Target: Nucleoside diphosphate kinase regulator from Candidatus Anammoximicrobium sp.: MSSVNEHNILVSSVDYGRLDMLLRDEVASGITPRDRILALRVRLQQAQVMEPSELPDDVITMNSTIRLRDLDSDELEVYSLMYPAFANGFKNCISVLAPLGTAILGHRAGDLIDWTMPSGCLRLKVEDVAYQPERVGEDLT
Starting nanobody: QVQLQESGGGLVQAGGSLRLSCAASGSISDDDVITWYRQAPGKQREWVATMPTPGILRYASSVEGRFTLSRDNAKNTVYLQMNSLKPEDTAVYYCNLKRRRTDYWGQGTQVTVSS

Backbone model:
């Protein structure tokens, strides 16, 4: 196990609290599949929680817009990471409860994300964080 | 090096409209992040709107529904359409272009909304 937090993600204290509330609400509703809820909870349990003002400006946060590079195809895709209530109706929005959304939360620009699916392995690079609400002082949910 | 020039500010009555322009000295890339800020006298600079990439727009809650950010690639210009203006919108408005890790700023344009 690396001592340098290679497996830890960075999450703001504001996002952590809201994501914890989201997970409690999703359990109560019974609509979201249990494996999605568990996957996000496990990621949050591994999070290093920081104050928004201390968070690096290249961390993928809730409501961030990011560019991801698929290392096999060399294609670049732009996504916004959203809470589920705001993910529908917008182009390139990904719910934090979707598999990709859970996988990228709290990573930094330059990180490599190898994500194993039943159909294969996805190899992604976080090219950059084009918009981070914490950088502009915006608290969007 | 990119130079930015804001224009289109002025005096307007409450409820009126203005369109601010931010002209860049060269091509604006899809990787450029365009942001408008404003600063009223004696206050800290306030975020107004950001276009992180073409087709994605984010607005401060105080202006959402009233302001619209757009760009014209042929003219290398970004616009901020401001409708239903209020006295509290009075400020100097600044255009920012972030290219990779470098911020480029315009000189600002004054917007004054009279009651």
């Amino acid at each position: 196990m690396s001592s340098v937090n290679e497996h830890n993600i960075l999450v703001s204290s504001v996002d952590y609290g809201r994501l914890d509330m989201l997970l409690r609400d999703e359990v109560a509703s019974g609509i979201t599949p249990r494996d999605r809820i568990l996957a996000l909870r496990v990621r949050l349990q591994q999070a290093q929680v920081m104050e928004p003002s201390e968070l690096p400006d290249d961390v993928i946060t809730m409501n961030s817009t990011i560019r991801l590079r698929d290392l096999d195809s060399d294609e670049l895709e732009v996504y916004s990471l959203m809470y589920p209530a705001f993910a529908n109706g917008f182009k390139n929005c990904i719910s934090v409860l979707a598999p990709l959304g859970t996988a990228i939360l709290g990573h930094r620009a330059g990180d490599l994300i190898d994500w194993t699916m039943p159909s294969g392995c996805l190899r992604l690079k976080v090219e950059d964080v084009a918009y981070q609400p914490e950088r502009v002082g915006e608290d969007l949910t | 090096q990119v130079q930015l020039q804001e224009s289109g500010g002025g005096l307007v009555q409450a409820g009126g409209s203005l369109r601010l322009s931010c002209a860049a000295s060269g091509s604006i890339s899809d990787d450029d992040v365009i942001t408008w800020y404003r600063q009223a006298p004696g206050k800290q600079r306030e975020w107004v709107a950001t276009m992180p990439t073409p087709g994605i727009l984010r607005y401060a809650s105080s202006v959402e529904g009233r302001f619209t950010l757009s760009r014209d690639n042929a003219k290398n210009t970004v616009y901020l359409q401001m409708n239903s203006l209020k006295p509290e919108d009075t400020a100097v408005y600044y255009c920012n272009l972030k290219r990779r890790r470098t911020d480029y700023w315009g000189q600002g344009t004054q917007v004054t909304v009279s009651s």
Every structure here, and every change in binding, is a computer prediction, not a measurement.

Problem: Claim: the variant with Pro52 to Met and Tyr59 to Thr, both in the binder's second CDR loop, is a better binder than the starting design. Agree or disagree?

Solution: Disagree; it is predicted to bind worse, so Pro52 and Tyr59 stay. The model cannot place either the starting design or this variant reliably on the target, so there are no trustworthy contacts to compare. With two edits made together, neither can be singled out as the cause.

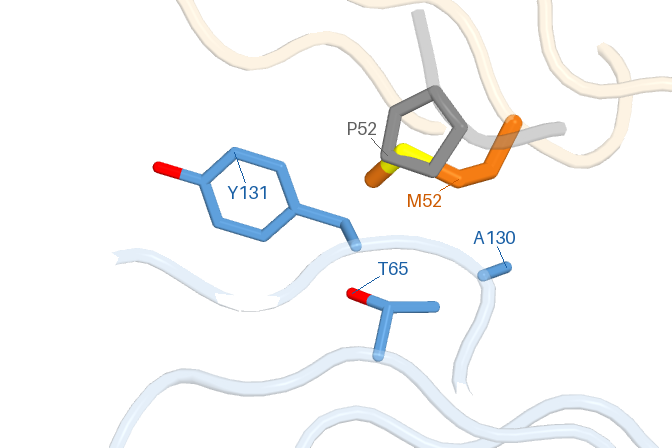
Close-up of Pro52 to Met, with the old side chain gray, the new one orange and the target's Thr65, Ala130 and Tyr131 blue. Here and below, any dashes link polar atoms that lie close in one sampled model; the discussion ignores those that don't recur across predictions.

Problem: Is Asp31 to Glu, in the binder's first CDR loop, something I'd regret ordering, binding-wise?

Solution: No, it is predicted to improve binding, and Glu31 is carried forward. The model now settles on a binding position, in which the backbone of Glu31 hydrogen-bonds to the target's Arg67. Glu keeps the negative charge of Asp on a slightly longer side chain. Since the starting design has no reliable position to compare with, the contacts don't show why that extra length should help.

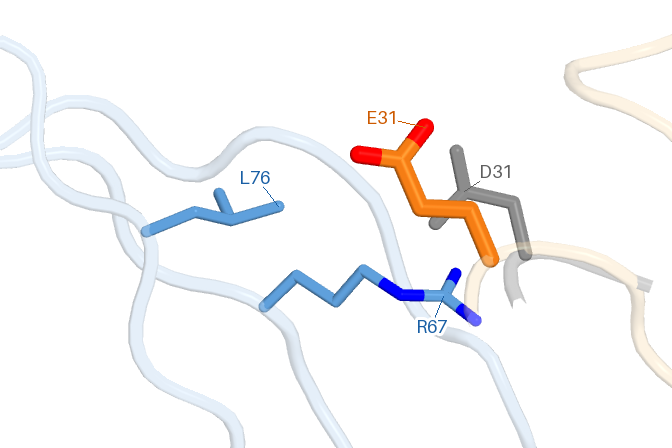
Close-up of Asp31 to Glu, with the target's Arg67 and Leu76.

Problem: With Pro52 to Ala, in the second CDR loop, is binding to the target tightened or loosened?

Solution: Loosened, and by a large margin, in the prediction; Pro52 stays. In the best design so far, Pro52 rests against the target's Thr65, Ala130 and Tyr131, and its backbone hydrogen-bonds to Arg67. With Ala, the model no longer finds a dependable binding position. A likely reason is size: Ala is smaller than Pro and offers less nonpolar surface to those three residues.

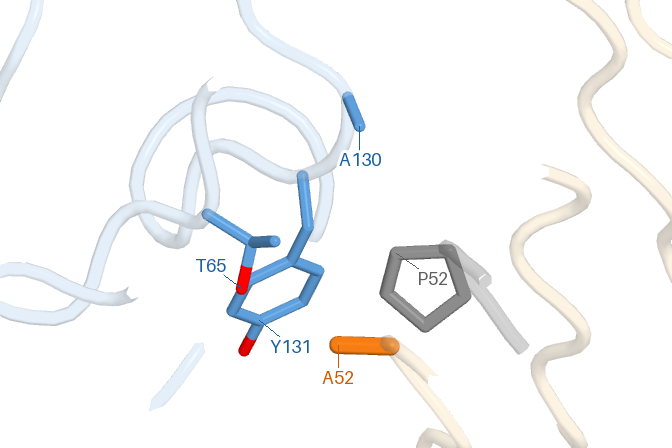
Close-up of Pro52 to Ala, with the target's Thr65, Ala130 and Tyr131.

Problem: Does the pair Asp32 to Arg, in the first CDR loop, and Arg58 to Tyr, in the second, hurt the binder's binding?

Solution: Yes, it is predicted to hurt binding badly, and both original residues stay. Arg58 had been busy: its side chain hydrogen-bonds to the backbone of the target's Asn63 and to Ser80, and lies against Tyr131. Asp32 makes only slight contact with the target's Arg67. The variant has no reliable position. Perhaps Tyr cannot replace Arg58's charged, multiply bonding group, while Arg32 brings a positive charge near Arg67, but the two effects cannot be separated.

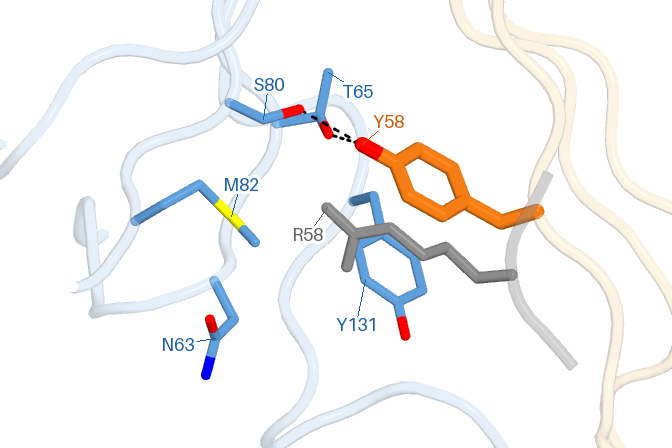
Close-up of Arg58 to Tyr, with the target's Asn63, Thr65, Ser80, Met82 and Tyr131.

Problem: Is binding to the target preserved in the variant with Asp30 to Ile, in the first CDR loop, and Thr53 to Ser, in the second?

Solution: No, it is much reduced in the prediction, so Asp30 and Thr53 remain. Before the edits, Asp30 touches the target's Arg67 lightly and Thr53 sits against Val78; afterwards the model gives no trustworthy contacts. Ile removes a negative charge near a positive Arg, and Ser lacks the methyl group Thr can offer to Val78. Either loss may matter, and this pair doesn't say which does.

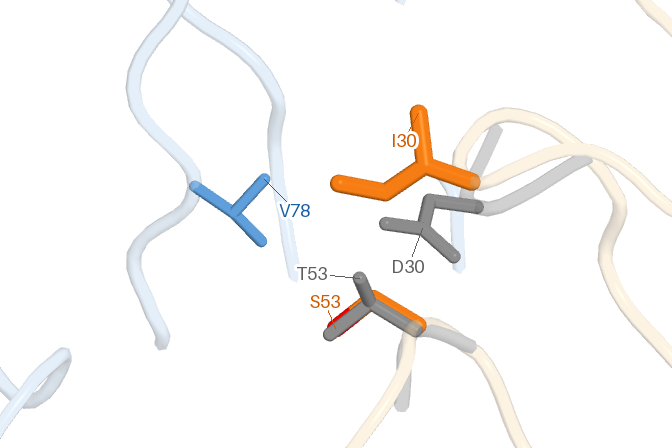
Close-up of Thr53 to Ser and Asp30 to Ile, with the variant laid onto the earlier design's pose and the target's Val78 drawn.

Problem: After Glu31 to Trp, in the first CDR loop, how well does this binder bind?

Solution: Probably less well than before, by the prediction, and Glu31 is kept. The contact at stake is the hydrogen bond from Glu31's backbone to the target's Arg67, which is no longer seen with confidence. Trp has a backbone too, so the lost bond alone doesn't explain the result. The swap also trades a negative charge near Arg67 for a bulky, neutral ring, which may suit this spot less well.

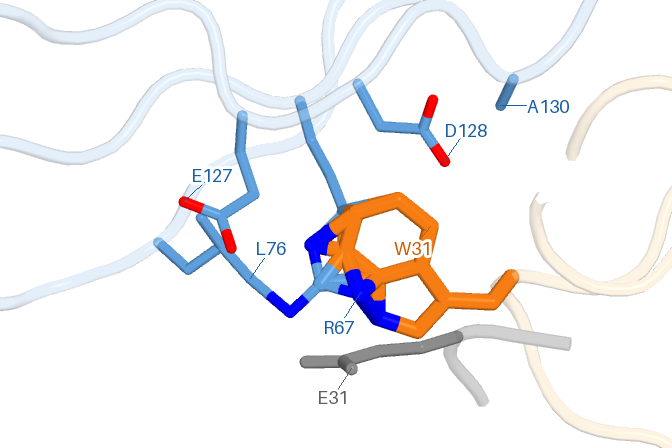
Close-up of Glu31 to Trp, with the target's Arg67, Leu76, Glu127, Asp128 and Ala130.

Problem: Claim: the Thr50 to Gly variant, edited in the second CDR loop, is a better binder than the best design so far. Agree or disagree?

Solution: Disagree; it is predicted to bind far worse, and Thr50 stays. Thr50 lies against the target's Tyr131 in the best design so far. Gly has no side chain to fill that place, and it also makes the backbone more flexible, which may be why the model loses its hold on a binding position.

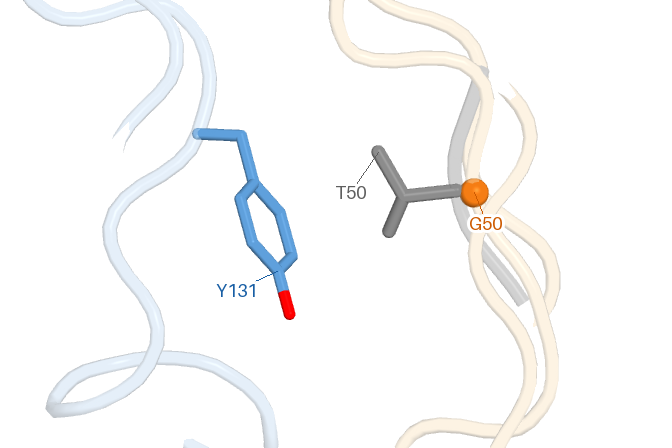
Close-up of Thr50 to Gly, with the variant laid onto the earlier design's pose and the target's Tyr131 drawn.

Problem: Is the pair Asp30 to Tyr, in the first CDR loop, and Pro52 to Trp, in the second, something I'd regret ordering, binding-wise?

Solution: Probably; predicted binding gets much worse, and neither edit is kept. Pro52 had been resting on the target's Thr65, Ala130 and Tyr131, with its backbone bonded to Arg67, while Asp30 only grazes Arg67. None of this survives with confidence. Trp is far larger than Pro and may not fit the space, and Tyr gives up Asp30's negative charge. The two edits share the blame unresolved.

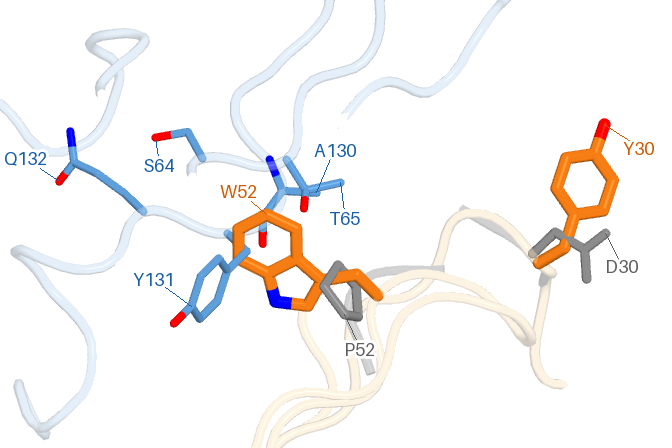
Close-up of Pro52 to Trp and Asp30 to Tyr, with the variant laid onto the earlier design's pose and the target's Ser64, Thr65, Ala130, Tyr131 and Gln132 drawn.

Problem: With Thr53 to Pro, in the second CDR loop, is binding to the target tightened or loosened?

Solution: Loosened, by the prediction, so Thr53 stays. Thr53 sits against the target's Val78, and the variant shows no dependable contact there. Pro is also nonpolar enough to sit beside Val, so lost greasiness is a poor explanation. Its rigid ring, which restricts the backbone, is a more likely one, though the contacts cannot confirm it.

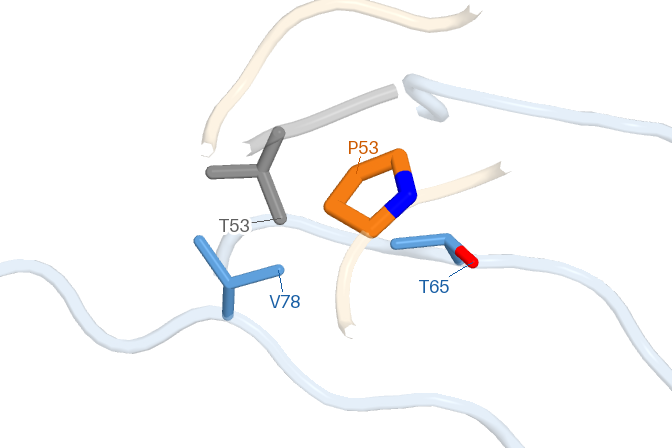
Close-up of Thr53 to Pro, with the target's Thr65 and Val78.

Problem: Does the pair Thr50 to Asn and Ile56 to Leu, both in the second CDR loop, hurt the binder's binding?

Solution: Yes, it is predicted to hurt binding severely, and both residues revert. Thr50 lies against the target's Tyr131, whereas Ile56 has only glancing contact with Thr65, Ser80 and Asn92. The variant has no reliable position. Asn is larger and more polar than Thr, which may suit the face of Tyr131 less well. Leu is a milder change, the same size as Ile but differently branched, yet its share of the loss is unknown.

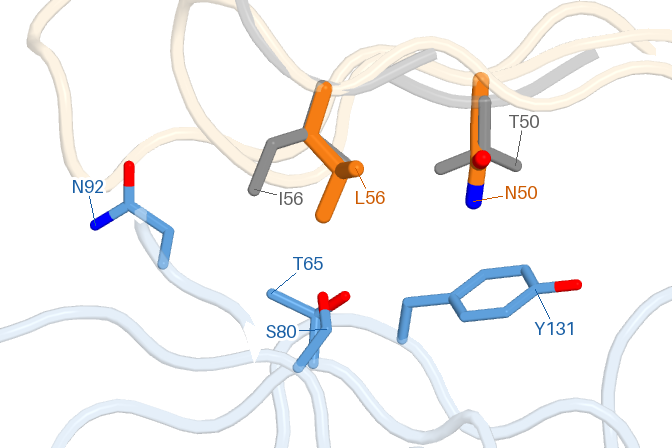
Close-up of Ile56 to Leu and Thr50 to Asn, with the variant laid onto the earlier design's pose and the target's Thr65, Ser80, Asn92 and Tyr131 drawn.

Problem: Is binding to the target preserved in the Asp32 to Pro variant, edited in the first CDR loop?

Solution: No, it's reduced in the prediction, and Asp32 stays. Asp32 has only a light contact with the target's Arg67, and even that is not reliably seen afterwards. Pro carries no charge, so one plausible cost is the loss of a negative group near a positive one.

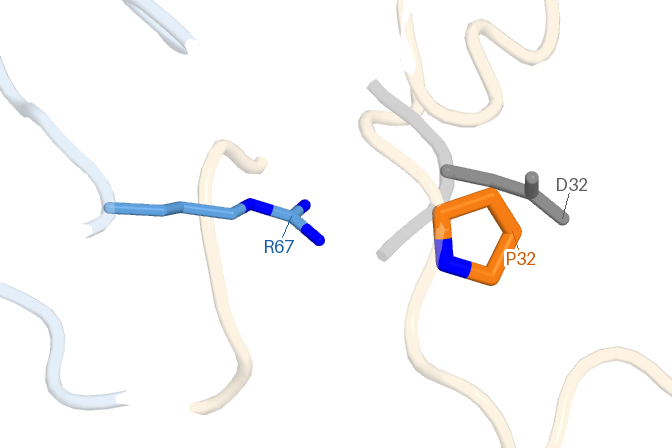
Close-up of Asp32 to Pro, with the target's Arg67.

Problem: After Lys98 to Arg, in the binder's third CDR loop, how well does this binder bind?

Solution: Probably much better than before, by the prediction, and Arg98 is carried forward. Lys98 has no steady contact with the target. Arg98 forms a salt bridge with the target's Asp57 and lies against Arg135, despite the like charges there. Both side chains are positive, so charge alone is not the difference; Arg's broader, flatter charged group may be better able to do both jobs. The gain comes even though Thr53 loses its contact with Val78.

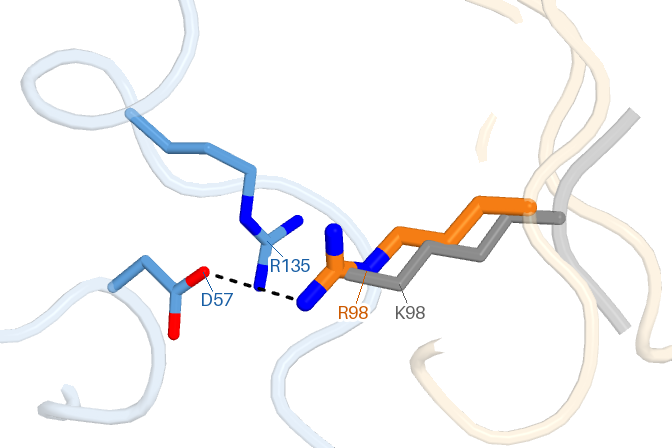
Close-up of Lys98 to Arg, with the target's Asp57 and Arg135.

Problem: Claim: the variant with Glu31 to Tyr, in the first CDR loop, and Pro52 to Leu, in the second, is a better binder than the best design so far. Agree or disagree?

Solution: Disagree; it is predicted to bind far worse, so Glu31 and Pro52 stay. Both residues bond to the target's Arg67 through their backbones, and Pro52 also rests on Thr65, Ala130 and Tyr131. The model no longer places the binder dependably. Tyr drops the negative charge near Arg67, and Leu is bulkier and more flexible than Pro; either could contribute.

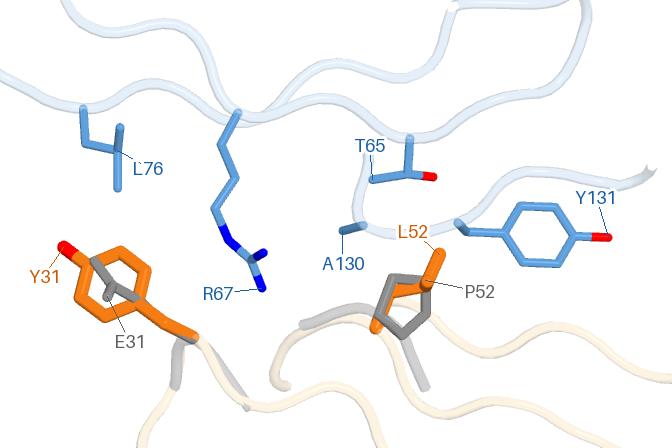
Close-up of Pro52 to Leu and Glu31 to Tyr, with the variant laid onto the earlier design's pose and the target's Thr65, Arg67, Leu76, Ala130 and Tyr131 drawn.

Problem: Is Arg98 to Tyr, in the third CDR loop, something I'd regret ordering, binding-wise?

Solution: Probably; predicted binding gets worse, and Arg98 stays. Tyr98 still lies against the target's Arg135, and the crowding of like charges is gone. But the salt bridge with Asp57 is gone as well, since Tyr has no positive charge to offer. That loss seems to outweigh the relief.

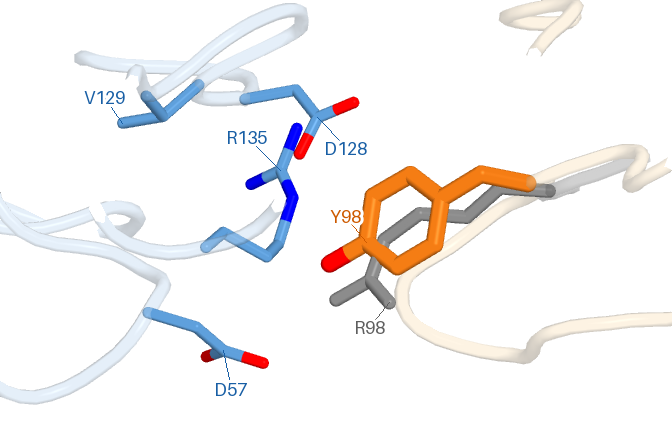
Close-up of Arg98 to Tyr, with the target's Asp57, Asp128, Val129 and Arg135.

Problem: With Pro52 to Ile, in the second CDR loop, and Thr102 to Val, in the third, is binding to the target tightened or loosened?

Solution: Tightened, by the prediction, and both Ile52 and Val102 are carried forward. Ile52 keeps its place against the target's Thr65 and Tyr131 but gives up contact with Ala130 and the backbone bond to Arg67. Position 102 has no steady contact with the target before or after. The listed contacts therefore don't explain the gain, and the pair doesn't reveal which edit brings it.

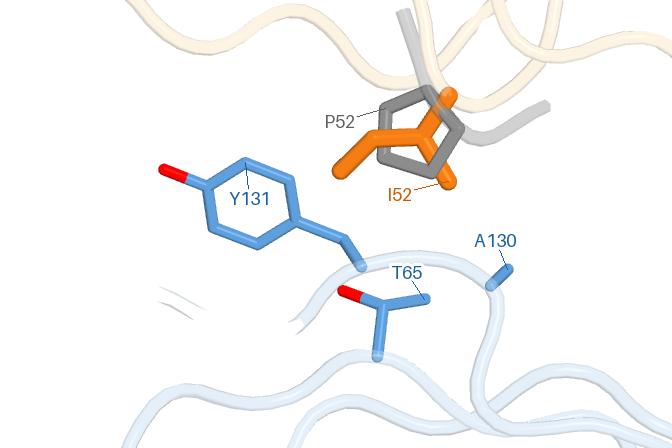
Close-up of Pro52 to Ile, with the target's Thr65, Ala130 and Tyr131.

Problem: Does Ile52 to Leu, in the second CDR loop, hurt the binder's binding?

Solution: Yes, it is predicted to hurt binding badly, and Ile52 stays. This is a surprise on paper: Leu52 touches Thr65, Ala130 and Tyr131 on the target and regains the backbone bond to Arg67, more than Ile52 manages. The contacts point the wrong way. Ile and Leu are equally greasy and equal in size, so the difference may lie in shape, as Ile branches closer to the backbone.

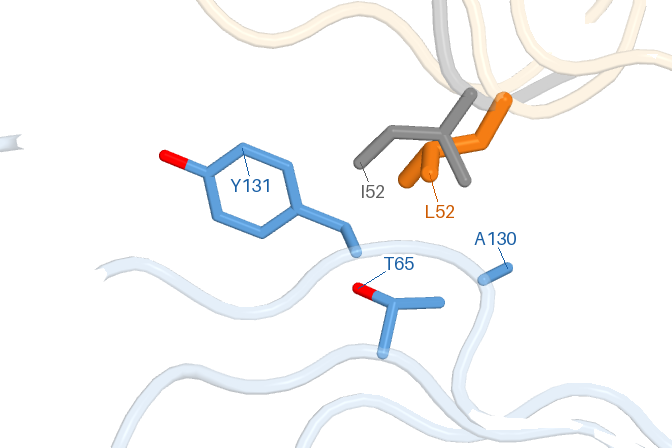
Close-up of Ile52 to Leu, with the target's Thr65, Ala130 and Tyr131.

Problem: Is binding to the target preserved in the Arg98 to Glu variant, edited in the third CDR loop?

Solution: No, it's greatly reduced in the prediction, and Arg98 stays. Reversing the charge would set Glu98 against the target's Asp57, negative facing negative. The model instead puts the binder in a different position, where Glu98 pairs with the target's Arg34 and Arg36. Those new salt bridges evidently don't make up for the arrangement that is lost.

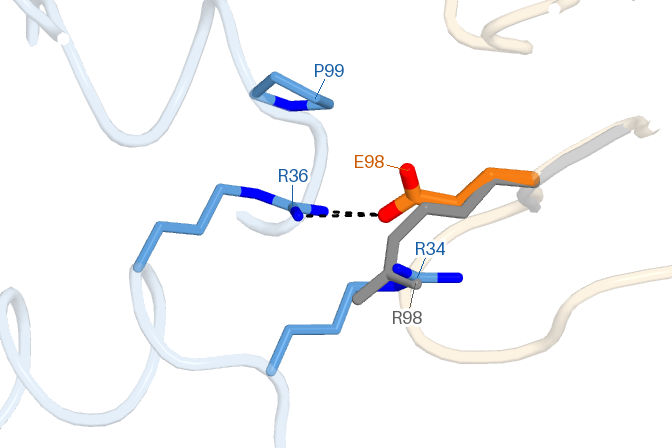
Close-up of Arg98 to Glu, with the old binder laid onto the new pose and the target's Arg34, Arg36 and Pro99 drawn.

Problem: Which design is the overall best, and how does it differ from the start?

Solution: It is the one carrying Asp31 to Glu, Lys98 to Arg, Pro52 to Ile and Thr102 to Val, and it is predicted to bind far better than the starting design.
Best design: QVQLQESGGGLVQAGGSLRLSCAASGSISDEDVITWYRQAPGKQREWVATMITPGILRYASSVEGRFTLSRDNAKNTVYLQMNSLKPEDTAVYYCNLRRRRVDYWGQGTQVTVSS

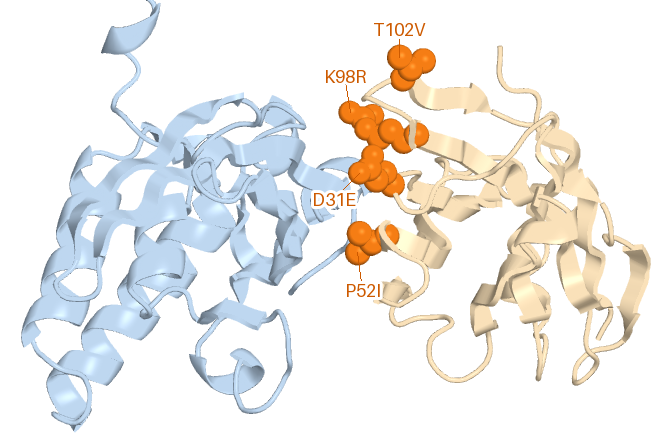
The whole final complex, with the target pale blue, the binder pale orange and the side chains that differ from the start shown as orange spheres.

Problem: What does this target want from a binder at this site?

Solution: The predictions favor a binder that matches charges at the rim and fits neatly against the target's Tyr131. At position 98 they favor Arg, which pairs with Asp57; Lys, Tyr and Glu all fare worse. Arg101 adds a salt bridge with Asp58, though no edit tests it. Arg58 bonds to the backbone of Asn63, lies on Tyr131 and pairs with Glu138; its only replacement, Tyr, fails alongside another edit, so its importance is likely but not isolated.

Around Tyr131, Trp47, Thr50 and Ile52 supply the contact surface, with Val33 against neighboring Ala130. Thr50 is best left alone: Gly fails by itself, and Asn fails in a pair. Position 52 is exacting. Pro and Ile do well there, Ala and Leu do poorly on their own, and Met and Trp appear only in losing pairs. Ile's benefit remains tied to Val102.

In the first CDR loop, the predictions favor keeping acids near the target's Arg67: Glu at 31 and Asp at 32, with Asp30 less certain because it is only ever changed in pairs. Avoid reversing the charge at 98, and be wary of swapping in large aromatic rings at 31. Finally, don't judge an edit by its contacts alone: Leu52 gains contacts and still loses.